The target is a bacterial MarR family transcriptional regulator.

Target sequence: MKNAKQSRCVIGIKGQTPDPDYPVDIWFDSLKSVANVLSKENQELLKVIAEQQPQSVTELAALTGRAVSNVSRTLKTLGKYSLVEMQSTKTMLRPTVIHQEFLVVVNNDK

Starting nanobody sequence: QVQLVETGGGLVQPGGSLRLSCTASGYTFKDSVSNWVRQAPGKGLEWLSGIFDDGDLTYYVDSVKGRFTISRDNAKNTLYLQMNSLQPDDTAVYFCARDAGDIFEPEAMDYWGQGTQVTVSS

The two are predicted to dock like this:
């Protein structure tokens, strides 16, 4: 079963003309917001989630050495953009990544 | 003095609905993540749902998704749980809890209400 395989997320900028050859998965308000959300630190967090498969937010915080509230707030931001999904278990939430590869399409024709 | 008081529990028939409320005092409610947790007779604590301080994002355990809705009114320092399509397995004491770590994990919840009993029975 193919639960894992979303190999590339196409990111578009709101207000720009869509390119039919690159159907957009996620729309951002600006290129600046893309850079803020997909910062180096947040990309590293996504990598830890994908590679080490933490079973809780507490475990993810321990693996990265970050405060739990900082990690939780980052996960909230990433979840708003569908970059992280929080899967419920019987007793808690665990993070999973949806995408590990990104293509940002900037169309400056208008 | 931190205080959380749940209300709205009671007896309801299968398929019925209840709305739980939790009034918070003694802390800045609008700055904290809040959760609903329940304990069925003879069982451990089950986290049900959580909501960020601004209400922007909510999470649910799979068994209540689509049936329960968490919400908050920060002006009234009140947390809500709308429970629809109730079944006998929903019978439990329902607690609201402040989430000191903002992580939706019962071990991070530092203050709890007294609980309100919900009983679903013909």
């Amino acid at each position: 079963m193919k639960n894992a395989k979303q190999s590339r997320c196409v990111i578009g900028i709101k207000g720009q003309t869509p390119d039919p050859d690159y159907p957009v998965d996620i729309w951002f308000d600006s290129l600046k917001s893309v850079a803020n959300v997909l910062s180096k630190e947040n990309q590293e967090l996504l990598k830890v989630i994908a590679e080490q498969q933490p079973q809780s937010v507490t475990e993810l915080a321990a693996l990265t050495g970050r405060a739990v509230s900082n990690v939780s707030r980052t996960l909230k931001t990433l979840g708003k953009y569908s970059l992280v999904e929080m899967q419920s278990t019987k007793t808690m939430l665990r993070p999973t990544v949806i995408h590990q590869e990104f293509l940002v399409v900037v169309n400056n024709d208008k | 003095q931190v205080q959380l008081v749940e209300t709205g529990g009671g007896l309801v028939q299968p398929g019925g609905s209840l709305r739980l409320s939790c009034t918070a005092s003694g802390y800045t409610f609008k700055d904290s993540v809040s959760n609903w947790v329940r304990q069925a007779p003879g069982k451990g604590l089950e986290w049900l749902s959580g909501i960020f301080d601004d209400g922007d994002l909510t999470y649910y355990v799979d068994s209540v998704k689509g049936r329960f809705t968490i919400s908050r009114d920060n002006a009234k320092n009140t947390l809500y749980l709308q429970m629809n399509s109730l079944q006998p397995d929903d019978t439990a004491v329902y607690f609201c809890a402040r989430d000191a770590g903002d992580i939706f994990e019962p071990e991070a919840m530092d203050y709890w209400g007294q609980g309100t009993q919900v009983t679903v029975s013909s």

All structures and effects on binding described here are computed, and none has been measured.

Problem: In the binder's CDR3, E105 hydrogen-bonds to the backbone of target V57 and T58 and to the T58 side chain, and rests against M92. What does E105S do?

Solution: Predicted binding is reduced, and the starting sequence remains the working design. No reliable model of the complex emerges. Serine may be too short to reach these partners, or the site may need a negative charge.

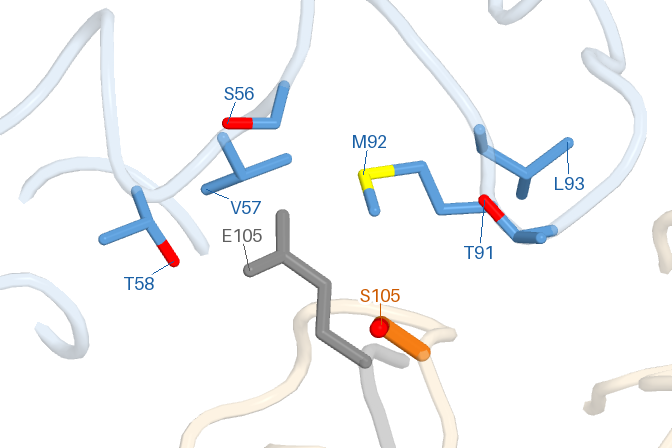
E105S is shown with the old side chain in gray, the new one in orange, and target residues, including V57, T58 and M92, in blue. The close-ups each come from a single predicted structure, whose polar contacts are dashed; the text follows the consensus of the predictions, so the two can differ.

Problem: Binder F104, also in CDR3, lies against target L93. How does F104I fare?

Solution: The substitution is predicted to weaken binding and is set aside. The binder's placement becomes uncertain, which suggests that hydrophobic character alone cannot replace the flat ring.

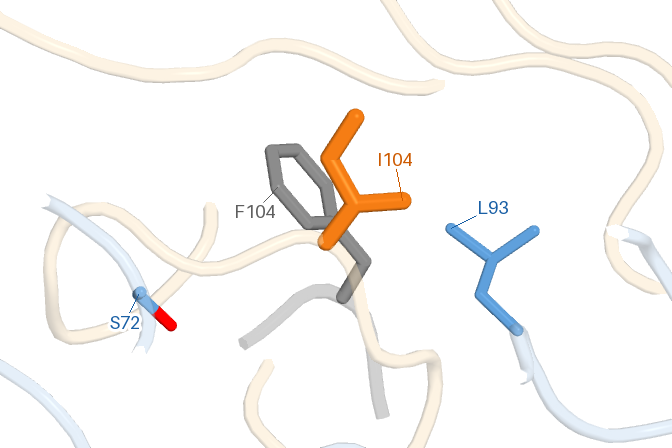
F104I is shown beside target S72 and L93.

Problem: In CDR2, binder F52 touches target R73 and K76. What follows when F52G removes its side chain?

Solution: Predicted binding is essentially unchanged, and F52 stays. Glycine makes no lasting contact and binder D54 loses its salt bridge to target K76. Meanwhile, binder V61 gains packing against target T91 and M92, and binder D62 against target S88, which may compensate.

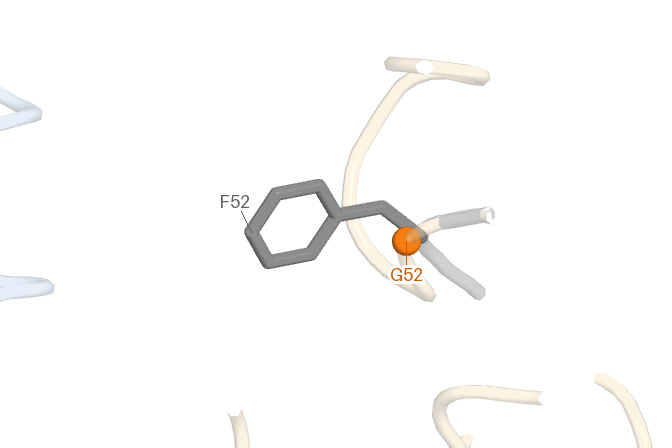
F52G is shown with the old binder laid onto the new pose and no target residue near enough to draw.

Problem: Binder D102 in CDR3 forms a salt bridge with target R73 and a backbone hydrogen bond to S72. What is the effect of D102A?

Solution: This step is predicted to be neutral and is not carried forward. The backbone bond survives, while the salt bridge and the contact of binder V61 with target K90 disappear. New contacts may offset this: binder L57 meets target K80, and binder G101 and E105 hydrogen-bond to target S72 and S56, respectively.

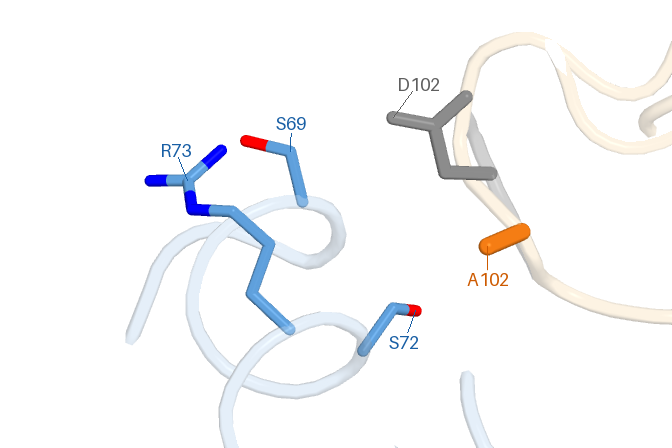
D102A is shown with target S69, S72 and R73.

Problem: D102G removes the side chain of that same aspartate, the partner of target S72 and R73. How does it compare?

Solution: Predicted binding is improved, and D102G enters the working design. Binder G102 and G101 both make backbone hydrogen bonds to target S72, and binder L57 reaches target G79. The salt bridge goes, as does the contact of binder V61 with target K90. Alanine gives similar contacts, so glycine's advantage may lie in its small size or backbone freedom.

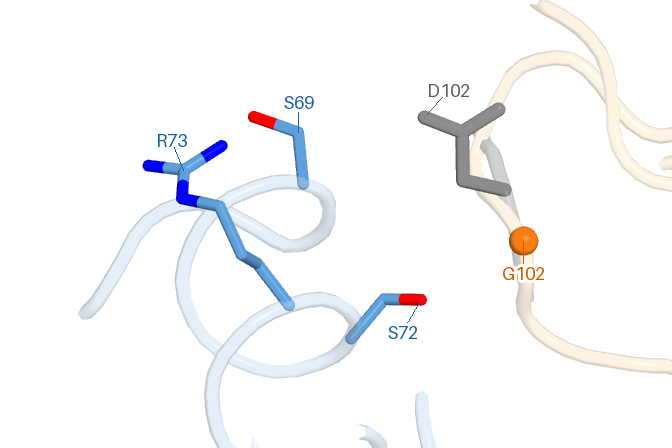
D102G is shown with target S69, S72 and R73.

Problem: Binder Y59 in CDR2 sits against M86 and L93 on the target's strands. What happens with Y59L?

Solution: Predicted binding is weaker, so Y59 is retained. Leucine touches the same residues, and the contacts alone do not explain the difference. A broad aromatic ring may cover this hydrophobic patch more fully.

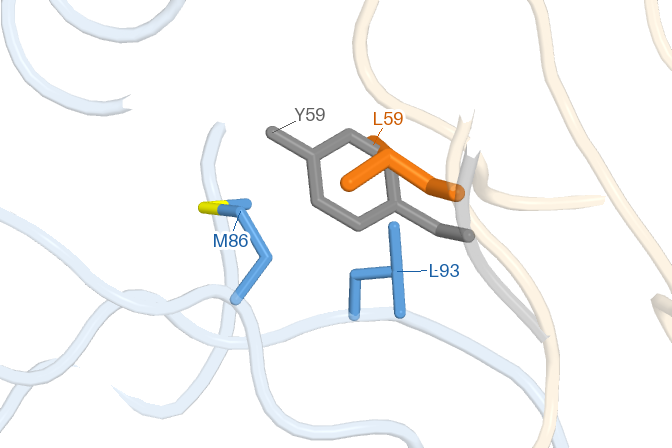
Y59L is shown against target M86 and L93.

Problem: In the working design, binder F52 leans on target K76. What does F52L do?

Solution: It is predicted to impair binding and is dropped. The modelled complex has no dependable arrangement. Since glycine is tolerated here in the starting design, leucine's branched shape may matter more than loss of the ring, although the two steps also differ at binder position 102.

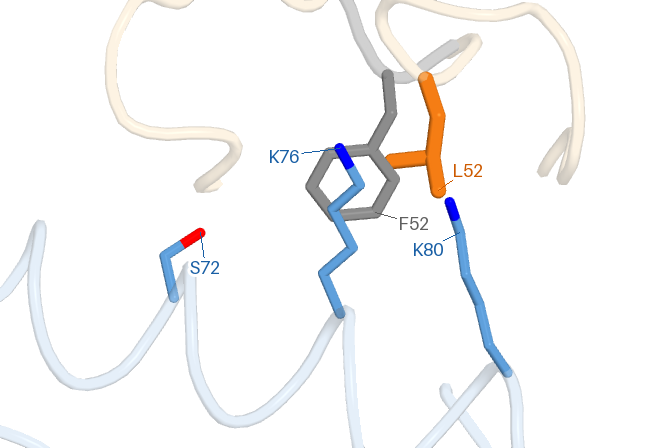
F52L is shown near target S72, K76 and K80.

Problem: F104Y adds a hydroxyl to the binder ring that contacts target L93. What is the result?

Solution: The substitution is predicted to be deleterious, and F104 stays. The new contacts cannot be assigned with confidence. A hydroxyl could crowd the site or become buried without a hydrogen-bond partner.

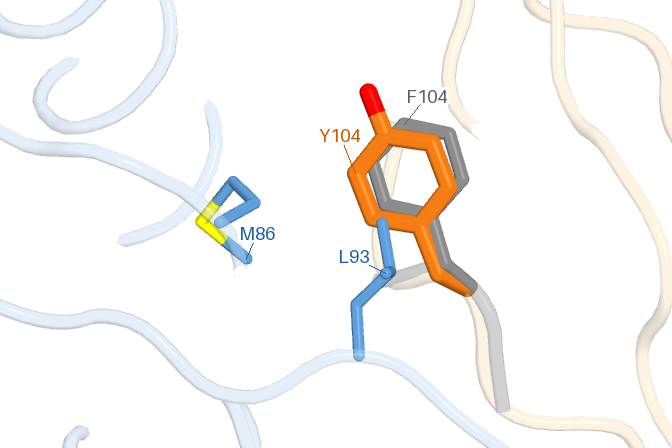
F104Y is shown with target M86 and L93.

Problem: Binder L57 in CDR2 lies along a target helix, touching K76, G79 and K80. How does the polar substitution L57Q fare?

Solution: Predicted binding stays about the same, and leucine is kept. Glutamine hydrogen-bonds to the backbone of target K76, while binder E105 loses contact with target M92. The new bond may roughly balance the lost packing.

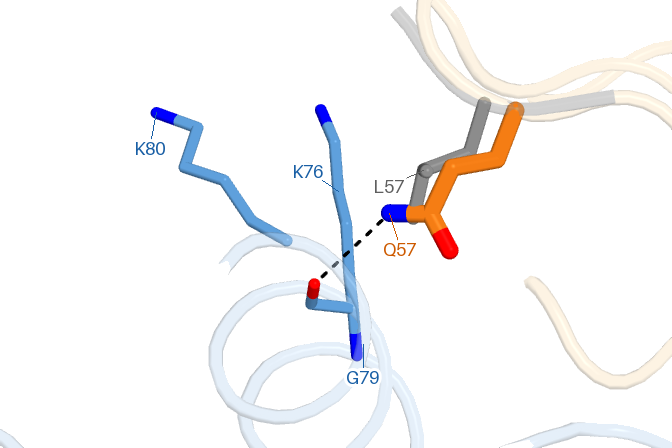
L57Q is shown beside target K76, G79 and K80.

Problem: Y59V puts a short, branched side chain where the binder's tyrosine meets target M86 and L93. What follows?

Solution: Predicted binding is reduced, and the working design keeps Y59. The variant has no well-defined position on the target. Together with Y59L, this suggests that smaller aliphatic residues cover the patch poorly.

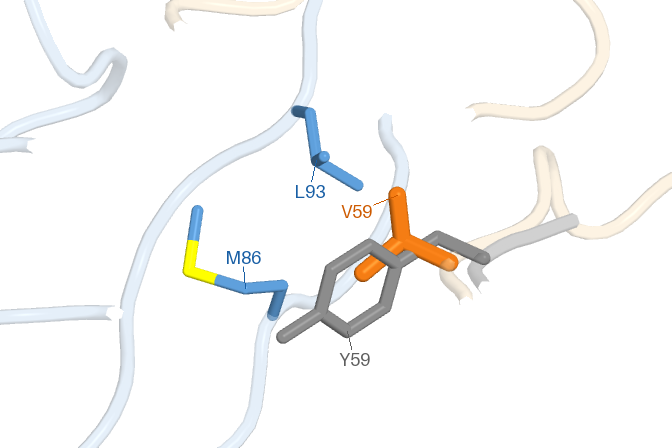
Y59V is shown with target M86 and L93.

Problem: Binder E105 hydrogen-bonds to target V57 and T58 and touches M92. What happens when E105D shortens it but preserves its charge?

Solution: The step is predicted to be neutral, and E105 remains. Aspartate keeps the M92 contact but loses those hydrogen bonds, and binder D62 loses its bond to target S88. A new backbone bond between binder F104 and target L93 may compensate. Set beside E105S, this hints that an acidic group matters more than exact length.

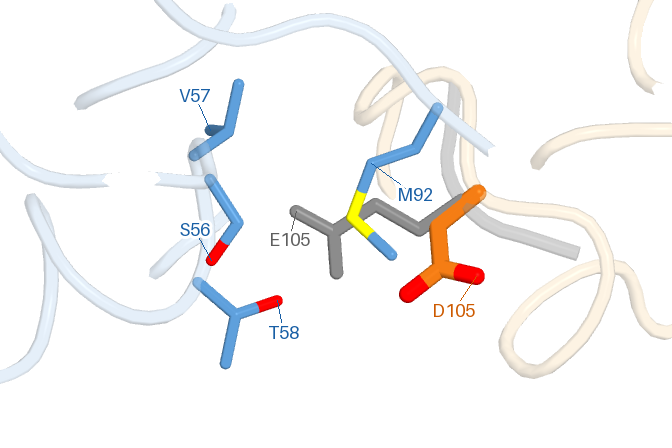
E105D is shown among target S56, V57, T58 and M92.

Problem: Binder D54 in CDR2 makes a salt bridge with target K76. What is the effect of D54W?

Solution: Tryptophan is predicted to weaken binding and is not adopted. No trustworthy binding geometry results. The likely costs are the loss of charge pairing and the addition of bulk beside a lysine-bearing helix.

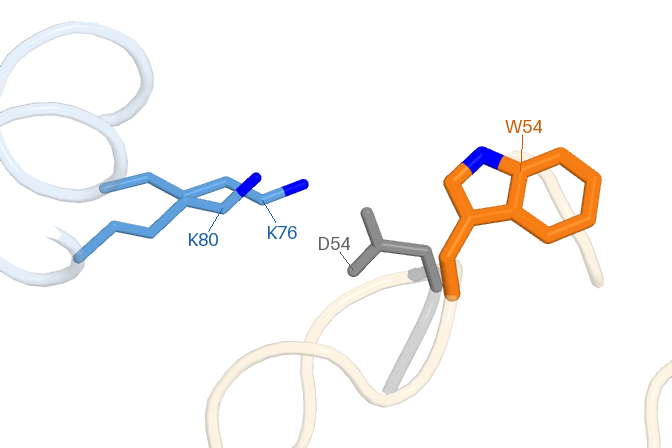
D54W is shown near target K76 and K80.

Problem: Binder G102 contacts target S72 through a backbone hydrogen bond. What does G102E, which returns a negative charge to this position, do?

Solution: Predicted binding is weaker, so glycine stays. The model is too uncertain to show whether glutamate pairs with target R73. As with aspartate, any benefit of the charge seems too small to make up for replacing glycine.

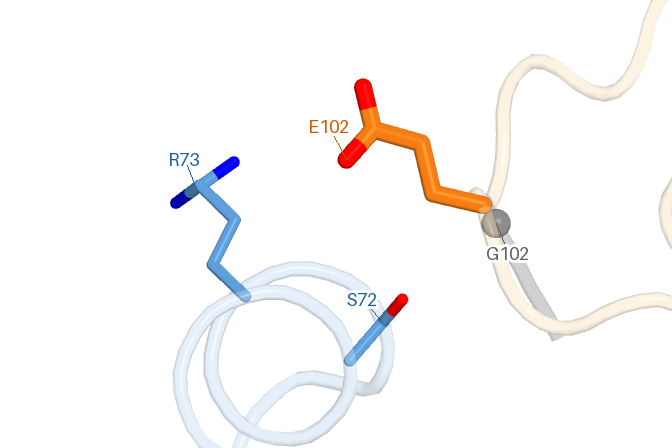
G102E is shown with target S72 and R73.

Problem: F104L exchanges the binder's ring against target L93 for leucine. How does it fare?

Solution: Predicted binding is greatly reduced, and F104 is retained. The binder cannot be placed reliably. With isoleucine, tyrosine and leucine all falling short, the site appears to favor a flat, wholly nonpolar ring.

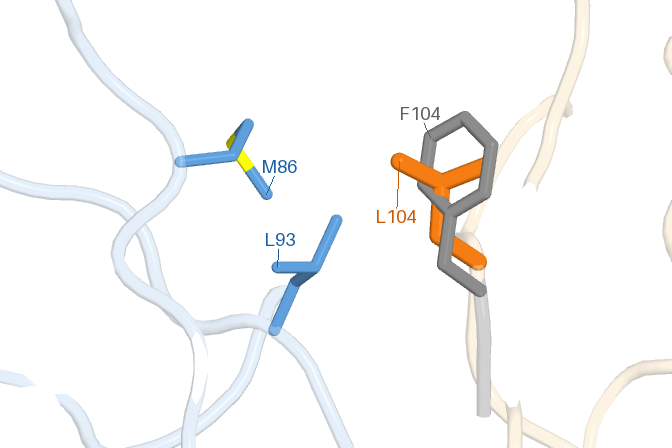
F104L is shown beside target M86 and L93.

Problem: Binder I103 in CDR3 nestles against target V57 and V68. What happens with the larger side chain of I103W?

Solution: This substitution is predicted to impair binding and is set aside. Tryptophan touches target V68 and S72 but no longer V57, suggesting that it is too bulky to sit where isoleucine does.

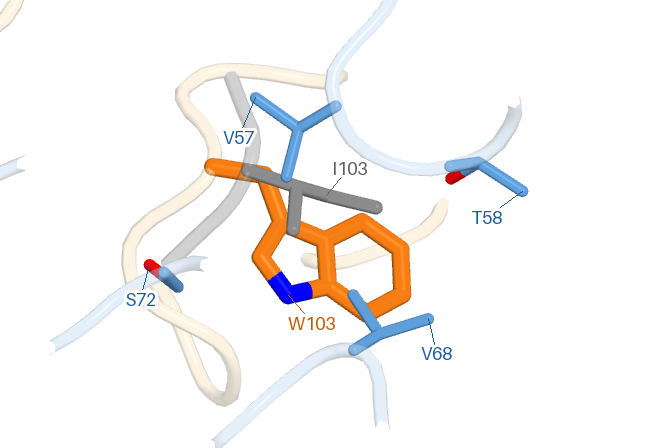
I103W is shown among target V57, T58, V68 and S72.

Problem: L57T shortens the binder side chain that spans target K76, G79 and K80. What is the result?

Solution: Predicted binding is about unchanged, and L57 remains. Threonine touches only target K76, and binder D56 loses its salt bridge to target K80. Along with L57Q, this implies a fairly tolerant position.

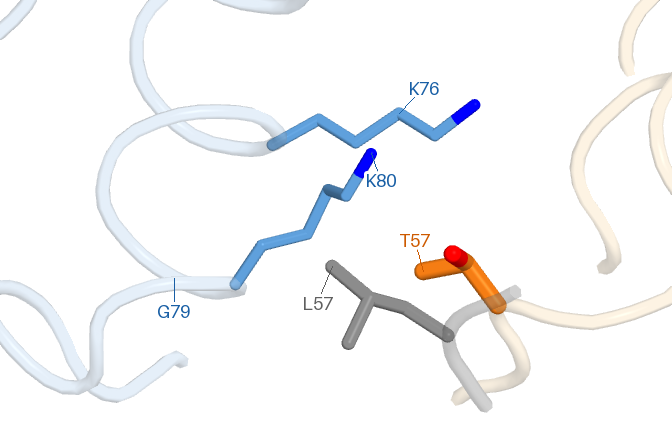
L57T is shown with target K76, G79 and K80.

Problem: G102V adds a branched hydrophobic side chain where the binder's backbone bonds to target S72. What follows?

Solution: Valine is predicted to be deleterious, and G102 stays. Valine keeps the backbone bond and touches target K76, and binder K65 gains a hydrogen bond to target S88. However, binder L57 leaves target G79, and binder G101 loses its bond to target S72. Valine may restrict a loop shape that glycine adopts easily.

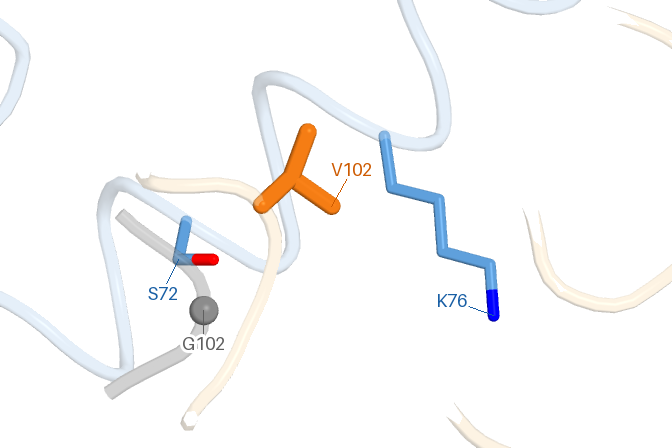
G102V is shown near target S72 and K76.

Problem: I103S places a small polar residue where the binder's isoleucine meets target V57 and V68. What does it do?

Solution: Predicted binding is much stronger, and I103S joins the working design. Serine touches only target V57, and binder G101 loses its bond to target S72, so the contacts do not account for the gain. Given the tryptophan result, one possibility is that less bulk lets CDR3 settle more comfortably.

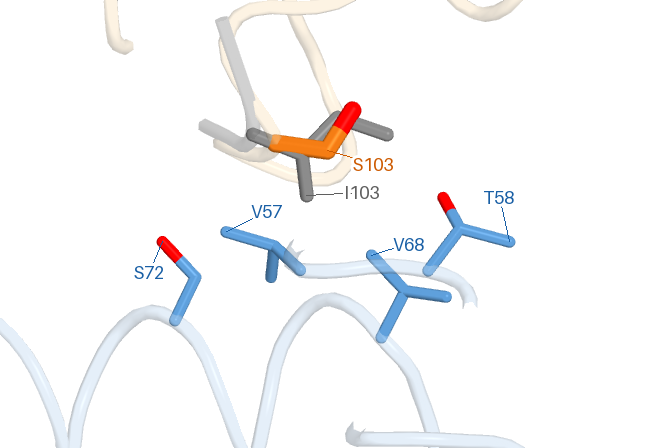
I103S is shown among target V57, T58, V68 and S72.

Problem: Binder P106 in CDR3 only grazes T91 in a target loop. What is the effect of P106I?

Solution: The step is predicted to strengthen binding and is carried forward. Isoleucine lies against T91, and their backbones form a hydrogen bond. Binder framework residue W47 gains packing with target S88 and T91 and a backbone bond with K90, while binder D62 loses its bond to target S88. Proline has a constrained backbone with no NH, so replacing it may allow closer pairing with this loop.

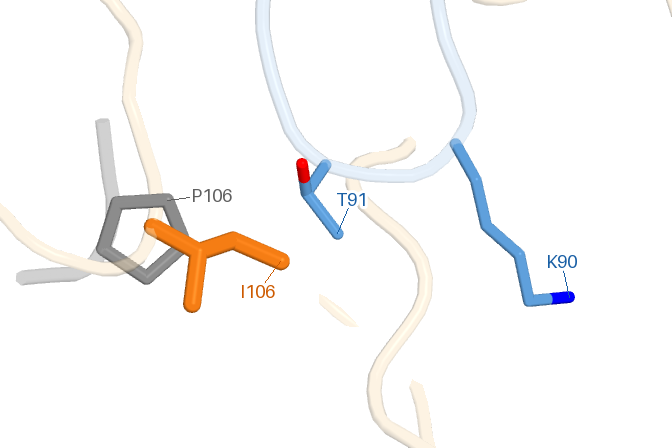
P106I is shown beside target K90 and T91.

The best design of the series carries D102G, I103S and P106I. Its predicted binding is far stronger than that of the starting nanobody, and its interface is modelled with confidence.

Final sequence: QVQLVETGGGLVQPGGSLRLSCTASGYTFKDSVSNWVRQAPGKGLEWLSGIFDDGDLTYYVDSVKGRFTISRDNAKNTLYLQMNSLQPDDTAVYFCARDAGGSFEIEAMDYWGQGTQVTVSS

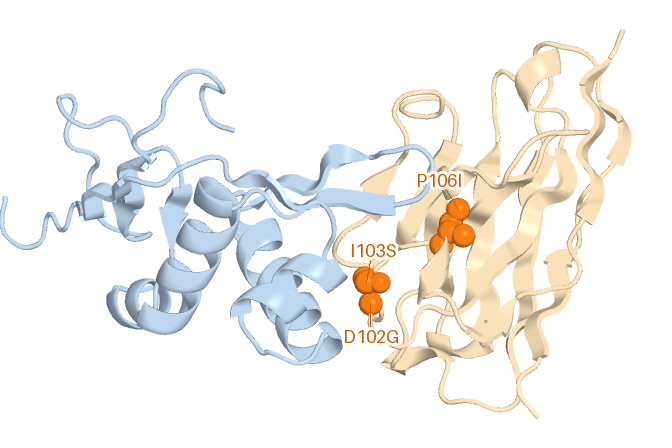
The whole final complex is shown with the target in pale blue, the binder in pale orange and the side chains that differ from the start as orange spheres.

The predictions favor a binder whose CDR3 fits closely and makes use of its backbone. They prefer glycine at binder position 102, bonded to target S72, and a small serine at 103, beside target V57. Binder position 104 calls for phenylalanine against target L93, and 105 for an acidic residue near target V57, T58 and M92. At binder position 106, isoleucine supplies both packing and backbone pairing with target T91, next to the loop contacts of framework W47.

In CDR2, the predictions favor tyrosine at 59 over target M86 and L93, and aspartate at 54, which joins binder D53 and D56 in facing the target lysines K76 and K80. Binder position 57 accepts leucine, glutamine or threonine. The binder changes they disfavor are side chains at 102, bulk at 103, even close relatives of phenylalanine at 104, serine at 105, smaller aliphatic residues at 59, leucine at 52 and tryptophan at 54.